# Editing a minibinder against a YbaK domain protein

The target is a YbaK/prolyl-tRNA synthetase associated domain-containing protein from Actinoplanes.

Target sequence: MESHVHARLFEMLDQSRVEYRLIHHSPGSTTEEASHFRGHPPADAAKSIVLRVRASKKESRFLLAVVPGDRRVDFRRIRTLFSAVDVSFAPLPVAEQLAGSPSGTFMPFTFHPDLDLVVDAGLMDRSEIFFNVGLADRSIAMKPAAYLSLSTPEIAEIAAG

Starting binder: MVSFKERRKARKVFRKAFRKYLKARKNKKAKKALKKVKKKFKKELKKFKKKQIKKFLLRQYGLYMSVVKKN

The predicted pose of the binder on its target:
């Protein structure tokens, strides 16, 4: 199944001329499986998770949180960063609508105006980062510098230790 | 601390500065161009009243530069 955000990402890649490697692989149901199929440790995976962050009873925002594949998001750190009263996983249908692709295929990029992007600082220390690009059997490897030039995320310490 | 709205506005300022940095880095007179971009970024920082936003933006700038200069 072709993802609309997959096409949008590749238009951006073509225009930017950043260096990357396209990887065709078997679908993985977990980050560990996908990392195995792509040939790298889970620590090099950029795992994308959609969170709901409530600033008040009437105000909430959605956040695409990106952490190393062998780490979990630290909800306490997210709460502190955004001065939030609550942080939770976005419901799956909402997450897929905002991300523009099925769960398990989320890319660490946002094209939806209501989805903000925060990336864990630990990913910036990797030689390359690996992630699905809106399809279960397609991924990219790229250097953190190339990723930053395209995605321009907020960088913070958001992974659990 | 920093609200979603304030954070989003700050990120827009940072993104514009970083795009200018990338363009200046490609310039044959890169040293002068990079100094101009840094000066403009610092000028935009002064428009924010909260010290926490200025500190946030300077930290983002430092983190980005450490990553992109390795390449």
């Amino acid at each position: 199944m072709e993802s609309h955000v997959h096409a949008r990402l590749f238009e951006m890649l073509d225009q930017s001329r950043v260096e990357y490697r396209l990887i065709h692989h078997s679908p993985g149901s977990t980050t560990e499986e996908a990392s195995h199929f792509r040939g790298h440790p889970p620590a090099d995976a950029a795992k994308s998770i959609v969170l709901r962050v409530r600033a008040s009873k009437k105000e909430s925002r959605f956040l695409l949180a990106v952490v190393p594949g062998d780490r979990r998001v630290d909800f306490r750190r997210i709460r502190t960063l955004f001065s939030a009263v609550d942080v939770s996983f976005a419901p799956l249908p909402v997450a897929e609508q905002l991300a523009g692709s099925p769960s398990g295929t989320f890319m660490p990029f946002t094209f939806h105006p209501d989805l903000d992007l925060v990336v864990d600082a630990g990913l910036m220390d990797r030689s390359e980062i690996f992630f699905n690009v809106g399809l279960a059997d397609r991924s990219i490897a790229m250097k953190p510098a190339a990723y930053l030039s395209l995605s321009t995320p907020e960088i913070a310490e958001i992974a659990a230790g | 601390m920093v609200s979603f709205k304030e954070r989003r506005k700050a990120r827009k300022v940072f993104r514009k500065a970083f795009r200018k940095y990338l363009k200046a880095r490609k310039n044959k007179k890169a040293k002068k161009a990079l100094k101009k971009v840094k000066k403009k970024f610092k000028k935009e920082l002064k428009k924010f009243k909260k010290k926490q936003i200025k500190k946030f933006l300077l930290r983002q700038y430092g983190l980005y530069m450490s990553v992109v200069k390795k390449n």

All structures and outcomes here are computed predictions, untested by experiment.

## 1. F4W+Y64F+N71I

The binder's Phe4 rests on target Val53, Ala55, Arg61 and Phe82, its Tyr64 hydrogen-bonds to the backbone of target Pro153, and its Asn71 touches target Ala145. What does F4W+Y64F+N71I do?

The mutant ranks lower than the start. Trp4 trades target Ala55 for Asp116, Ile71 keeps the old contact, and Phe64 has no lasting partner. The missing hydroxyl may matter, though any of the three edits could be responsible.

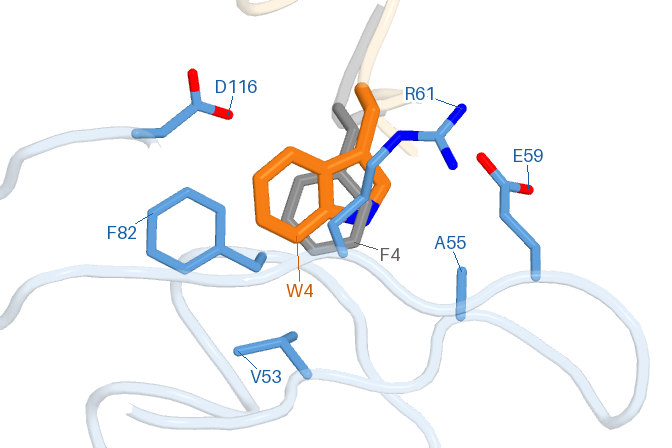
F4W beside target Val53, Arg61, Phe82 and Asp116, with the old side chain gray, the new one orange and target residues blue. The close-ups each come from a single predicted structure, whose polar contacts are dashed; the text follows the consensus of the predictions, so the two can differ.

## 2. V67W+V68L

In the binder's third helix, Val67 sits against target Met124, Pro144, Ala145 and Leu148, while Val68 grazes Ala145. How does the bulkier V67W+V68L fare?

It is predicted to bind far worse. Trp67 retains only target Met124 and Leu148, and Leu68 stays peripheral, suggesting that this patch suits a compact side chain.

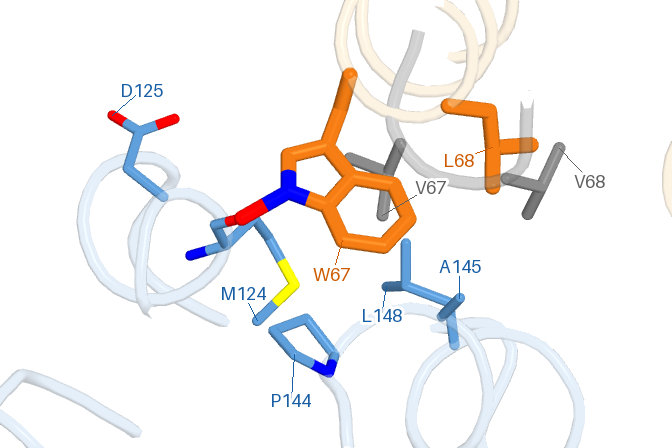
V67W+V68L near target Met124, Pro144, Ala145 and Leu148.

## 3. Q60R

Binder Gln60 lies against target Glu154 and hydrogen-bonds to the Ile155 backbone. What happens when Q60R adds a positive charge?

The design ranks lower. Arg60 bonds to the backbone of target Thr152 and Pro153 instead, and binder Arg11 loses its salt bridge to target Glu154. The longer side chain may disturb the polar network.

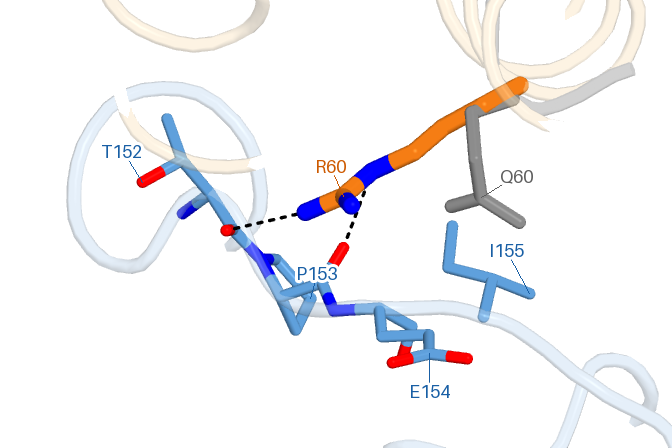
Q60R with target Thr152 through Ile155.

## 4. Y64H

Besides its backbone hydrogen bond, binder Tyr64 contacts target Leu148, Thr152 and Ile155. What comes of the smaller ring in Y64H?

This mutant ranks higher and becomes the running best. His64 keeps the bond and nestles against target Leu148, Pro153 and Ile155, while binder Phe18 also reaches Leu148. Unlike phenylalanine, histidine can donate a hydrogen bond, and it may fit more easily than tyrosine.

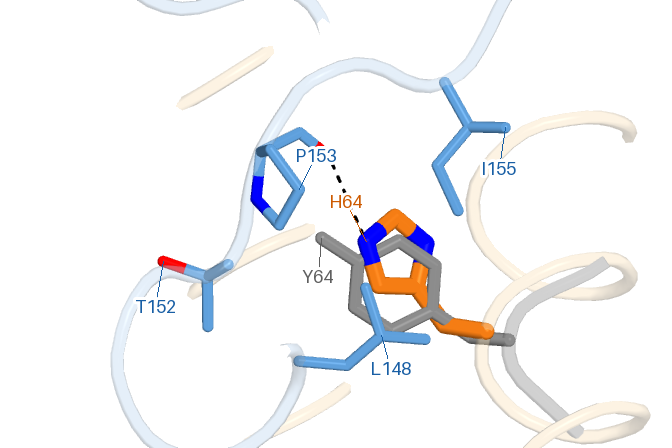
Y64H among target Leu148, Thr152, Pro153 and Ile155.

## 5. R15A

Arg15, in the binder's first helix, leans on target Thr152 and bonds to its backbone. What follows from trimming it with R15A?

Predicted binding is far worse, and the binder can no longer be placed reliably. Alanine has neither arginine's reach nor its side-chain donors, so an anchor has probably gone.

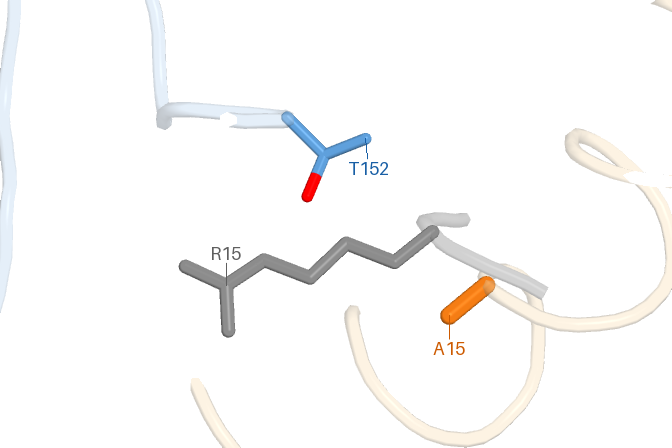
R15A near target Thr152, overlaid on the earlier pose.

## 6. K9E+L22V+N71Q

Binder Lys9 has no regular partner, while Leu22 and Asn71 touch target Ser149 and Ala145, respectively. Where does K9E+L22V+N71Q land?

It ranks below the running best. Val22 still meets target Ser149, and Gln71 adds target Lys143, so the contacts do not explain the drop.

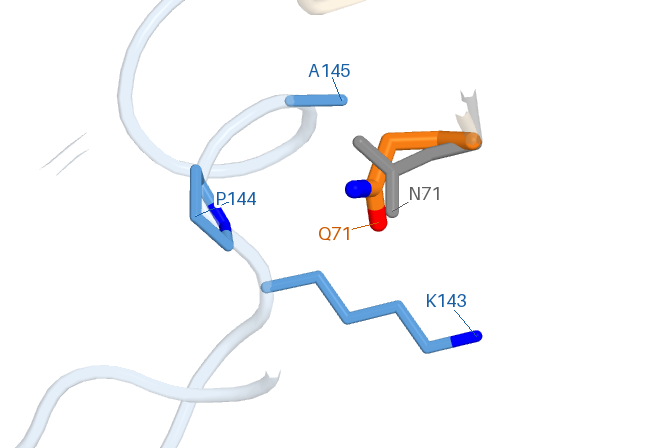
N71Q beside target Lys143, Pro144 and Ala145.

## 7. R15A+A30S

Binder Arg15 holds target Thr152, whereas Ala30, in the second helix, lies off the interface. What about R15A+A30S?

The pair ranks far lower, with no dependable binding position. R15A did the same alone, so it is probably sufficient to explain this.

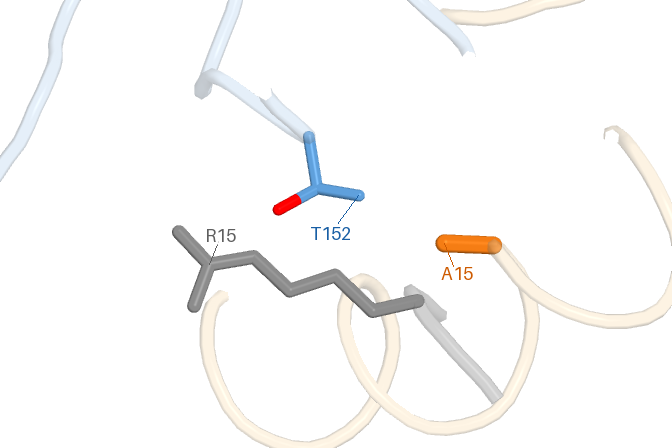
R15A with target Thr152.

## 8. S66A+N71Q

Binder Ser66 makes no lasting target contact, and the terminal Asn71 touches target Ala145. How does S66A+N71Q compare?

It is predicted to bind better, and both edits join Y64H in the running best. Gln71 contacts target Pro144 and Ala145 and bonds to the latter's backbone. Its extra reach may help, while Ala66, still without a partner, may steady the helix. Neither edit is isolated, and N71Q also appeared in a lower-ranking mutant.

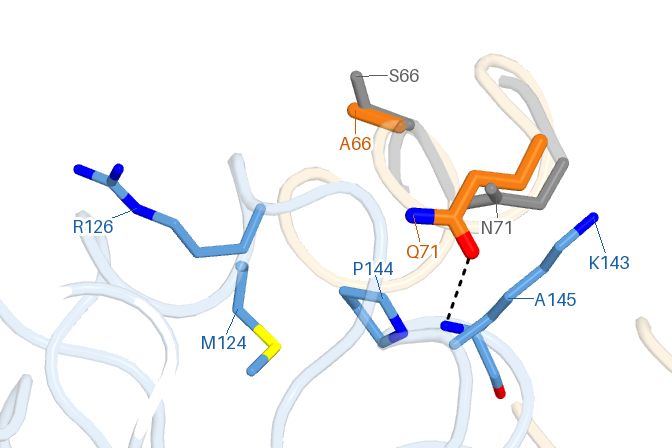
S66A+N71Q near target Met124, Pro144 and Ala145.

## 9. Q71A

With binder Gln71 now against target Pro144 and Ala145, what does Q71A change?

The ranking falls. Ala71 only brushes target Ala145, the hydrogen bond is gone, and binder Lys70 loses a salt bridge to target Asp125. This suggests that glutamine's length and amide are useful here.

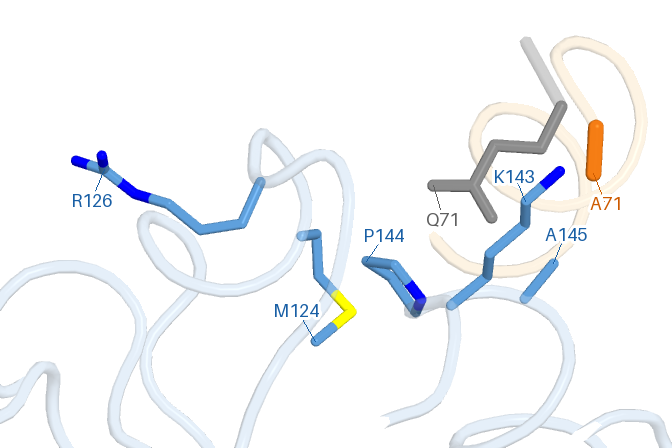
Q71A near target Lys143, Pro144 and Ala145.

## 10. R11N+F14E

Binder Arg11 forms a salt bridge with target Asp116, and binder Phe14 skims target Thr152 through Glu154. What is the effect of R11N+F14E?

The mutant ranks far lower, and its placement is uncertain. Removing a positive charge and adding a negative one near two target carboxylates is plausibly unfavorable, but the edits cannot be separated.

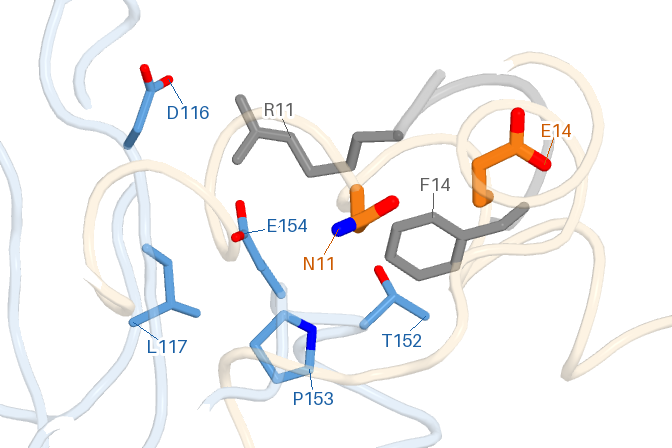
R11N+F14E overlaid on the earlier pose, with target Asp116, Thr152 and Glu154.

## 11. I53S+F56I+Q71N

On the binder, Ile53 has no stable target contact, Phe56 lies against target Glu154, and Gln71 bonds to target Ala145. How does I53S+F56I+Q71N turn out?

It is predicted to bind far worse. Neither Ser53 nor Ile56 holds the target, and Asn71 touches it without the hydrogen bond. Both lost interactions may contribute, and serine may weaken the helix.

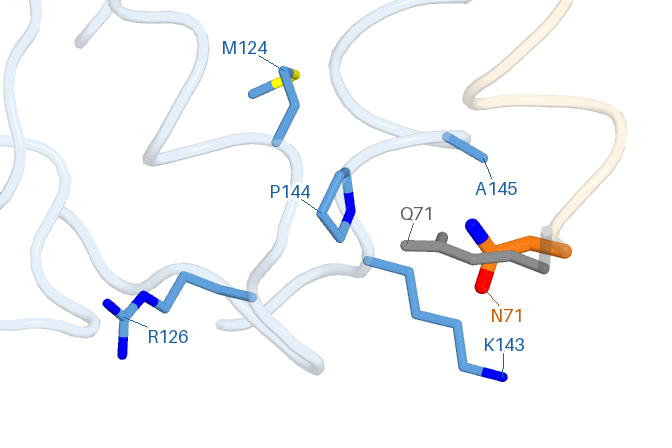
Q71N beside target Lys143, Pro144 and Ala145.

## 12. A10G+I53V+F56W

Binder Ala10 and Ile53 lack steady target partners, while Phe56 meets target Glu154. What should we expect from A10G+I53V+F56W?

The mutant ranks higher, and all three edits carry forward. Trp56 both contacts and hydrogen-bonds to target Glu154, while the other two remain off the interface. The first helix adjusts: binder Phe14 gains target Thr152, and binder Phe18 and Tyr21 gain target Ser149, but binder Arg15 loses its hydrogen bond. The indole NH is a plausible, unisolated cause of the gain.

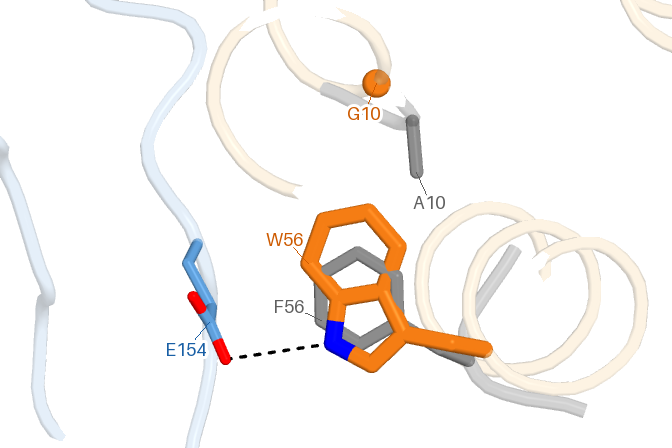
F56W and A10G with target Glu154.

## 13. F14W+F18Y+Q60E

Binder Phe14 and Phe18 share target Thr152, and binder Gln60 sits by target Glu154 and Ile155. Where does F14W+F18Y+Q60E rank?

It falls far below the running best, with no trustworthy arrangement of the complex. Glu60 might repel target Glu154, or the enlarged rings might crowd the interface.

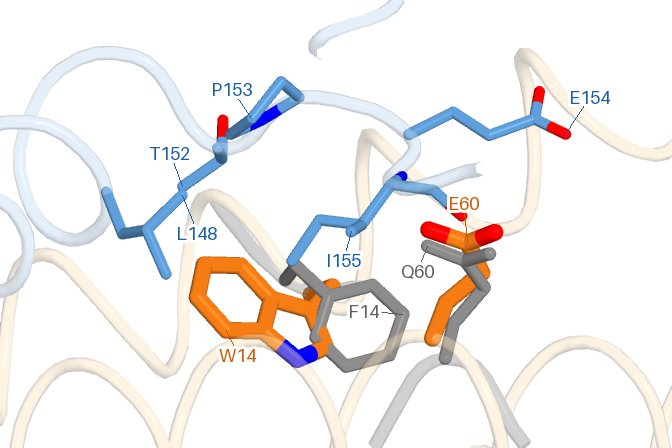
Q60E and F14W overlaid on the earlier pose, near target Thr152 through Ile155.

## 14. F14R+K26Q

Binder Phe14 touches target Thr152, while binder Lys26 bonds to the backbone of target Gln15 and runs alongside Ser16 and the similarly charged Arg17. What does F14R+K26Q bring?

Predicted binding is much worse, and the binder's position is unresolved. Any relief of repulsion seems outweighed by losing the aromatic ring, the lysine contacts, or both.

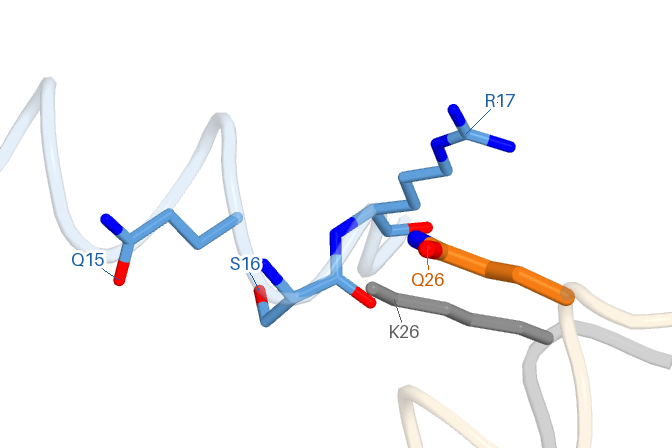
K26Q overlaid on the earlier pose, with target Gln15, Ser16 and Arg17.

## 15. L22V+M65V

Binder Leu22 spans target Ser16 and Ser149, and binder Met65 has no persistent contact. How does L22V+M65V do?

It ranks lower. Neither valine keeps hold of the target, and binder Phe14, Phe18 and Tyr21 lose contacts, although others appear. Valine may be too short at position 22, and it generally favors helices less than either original residue.

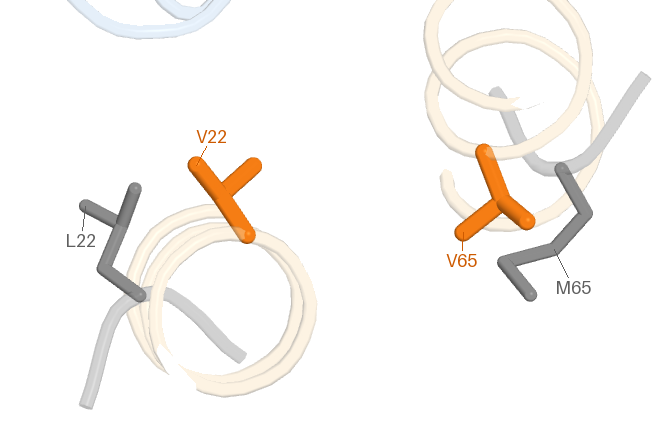
L22V+M65V, with the old binder overlaid on the new pose.

## 16. R11G+F18I+W56Y

Binder Arg11 now bonds to the backbone of target Ser151 and Thr152, Phe18 covers target Ser149 and Thr152, and Trp56 bonds to target Glu154. What results from R11G+F18I+W56Y?

The mutant ranks far lower and cannot be positioned with confidence. Glycine removes arginine's donors and may loosen the helix, though the two ring changes could also contribute.

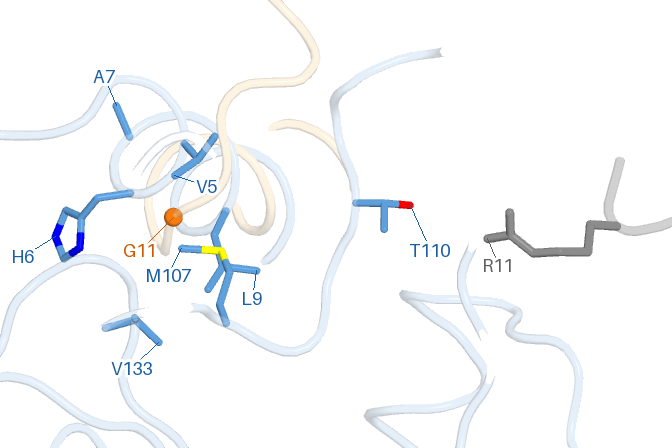
R11G overlaid on the earlier pose, with target residues including Val5, His6, Met107 and Val133.

## What the target wants

The best design overall is mutant 12, which carries A10G+I53V+F56W+Y64H+S66A+N71Q. It ranks far higher than the start and has a confidently predicted interface.

Final binder: MVSFKERRKGRKVFRKAFRKYLKARKNKKAKKALKKVKKKFKKELKKFKKKQVKKWLLRQYGLHMAVVKKQ

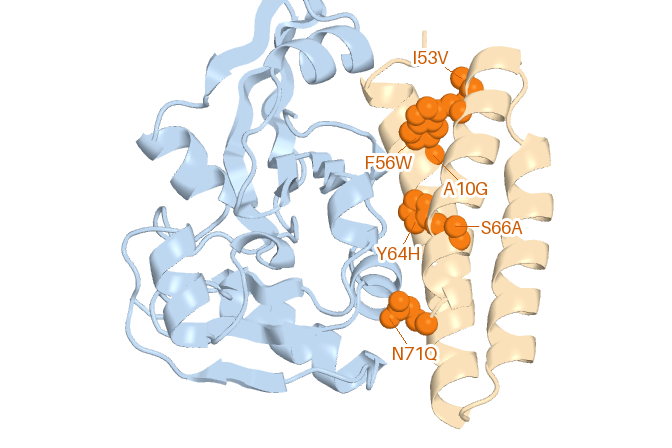
The final complex, with the target pale blue, the binder pale orange and side chains that differ from the start as orange spheres.

The predictions favor side chains that donate hydrogen bonds to the target's Ala145 and Ser151 through Ile155, largely to backbone. On the binder's third helix and tail, that means glutamine at 60 and 71, histidine at 64 and probably tryptophan at 56, with a compact hydrophobic residue at 67.

On the binder's first helix, they favor keeping Phe4, Phe14, Phe18 and Leu22 for packing, and Arg11 and Lys26 for backbone bonds, though this evidence comes from combined edits. Binder Arg7 and Arg8, never edited, pair with target Glu154 and Asp116. Binder Arg15 mattered greatly when tested, despite having no steady contact in the final model.

The predictions disfavor arginine at 60 and alanine at 15 or 71. Less certainly, they also disfavor bulk at 67, valine at 22 and new acidic residues near the target's Glu154.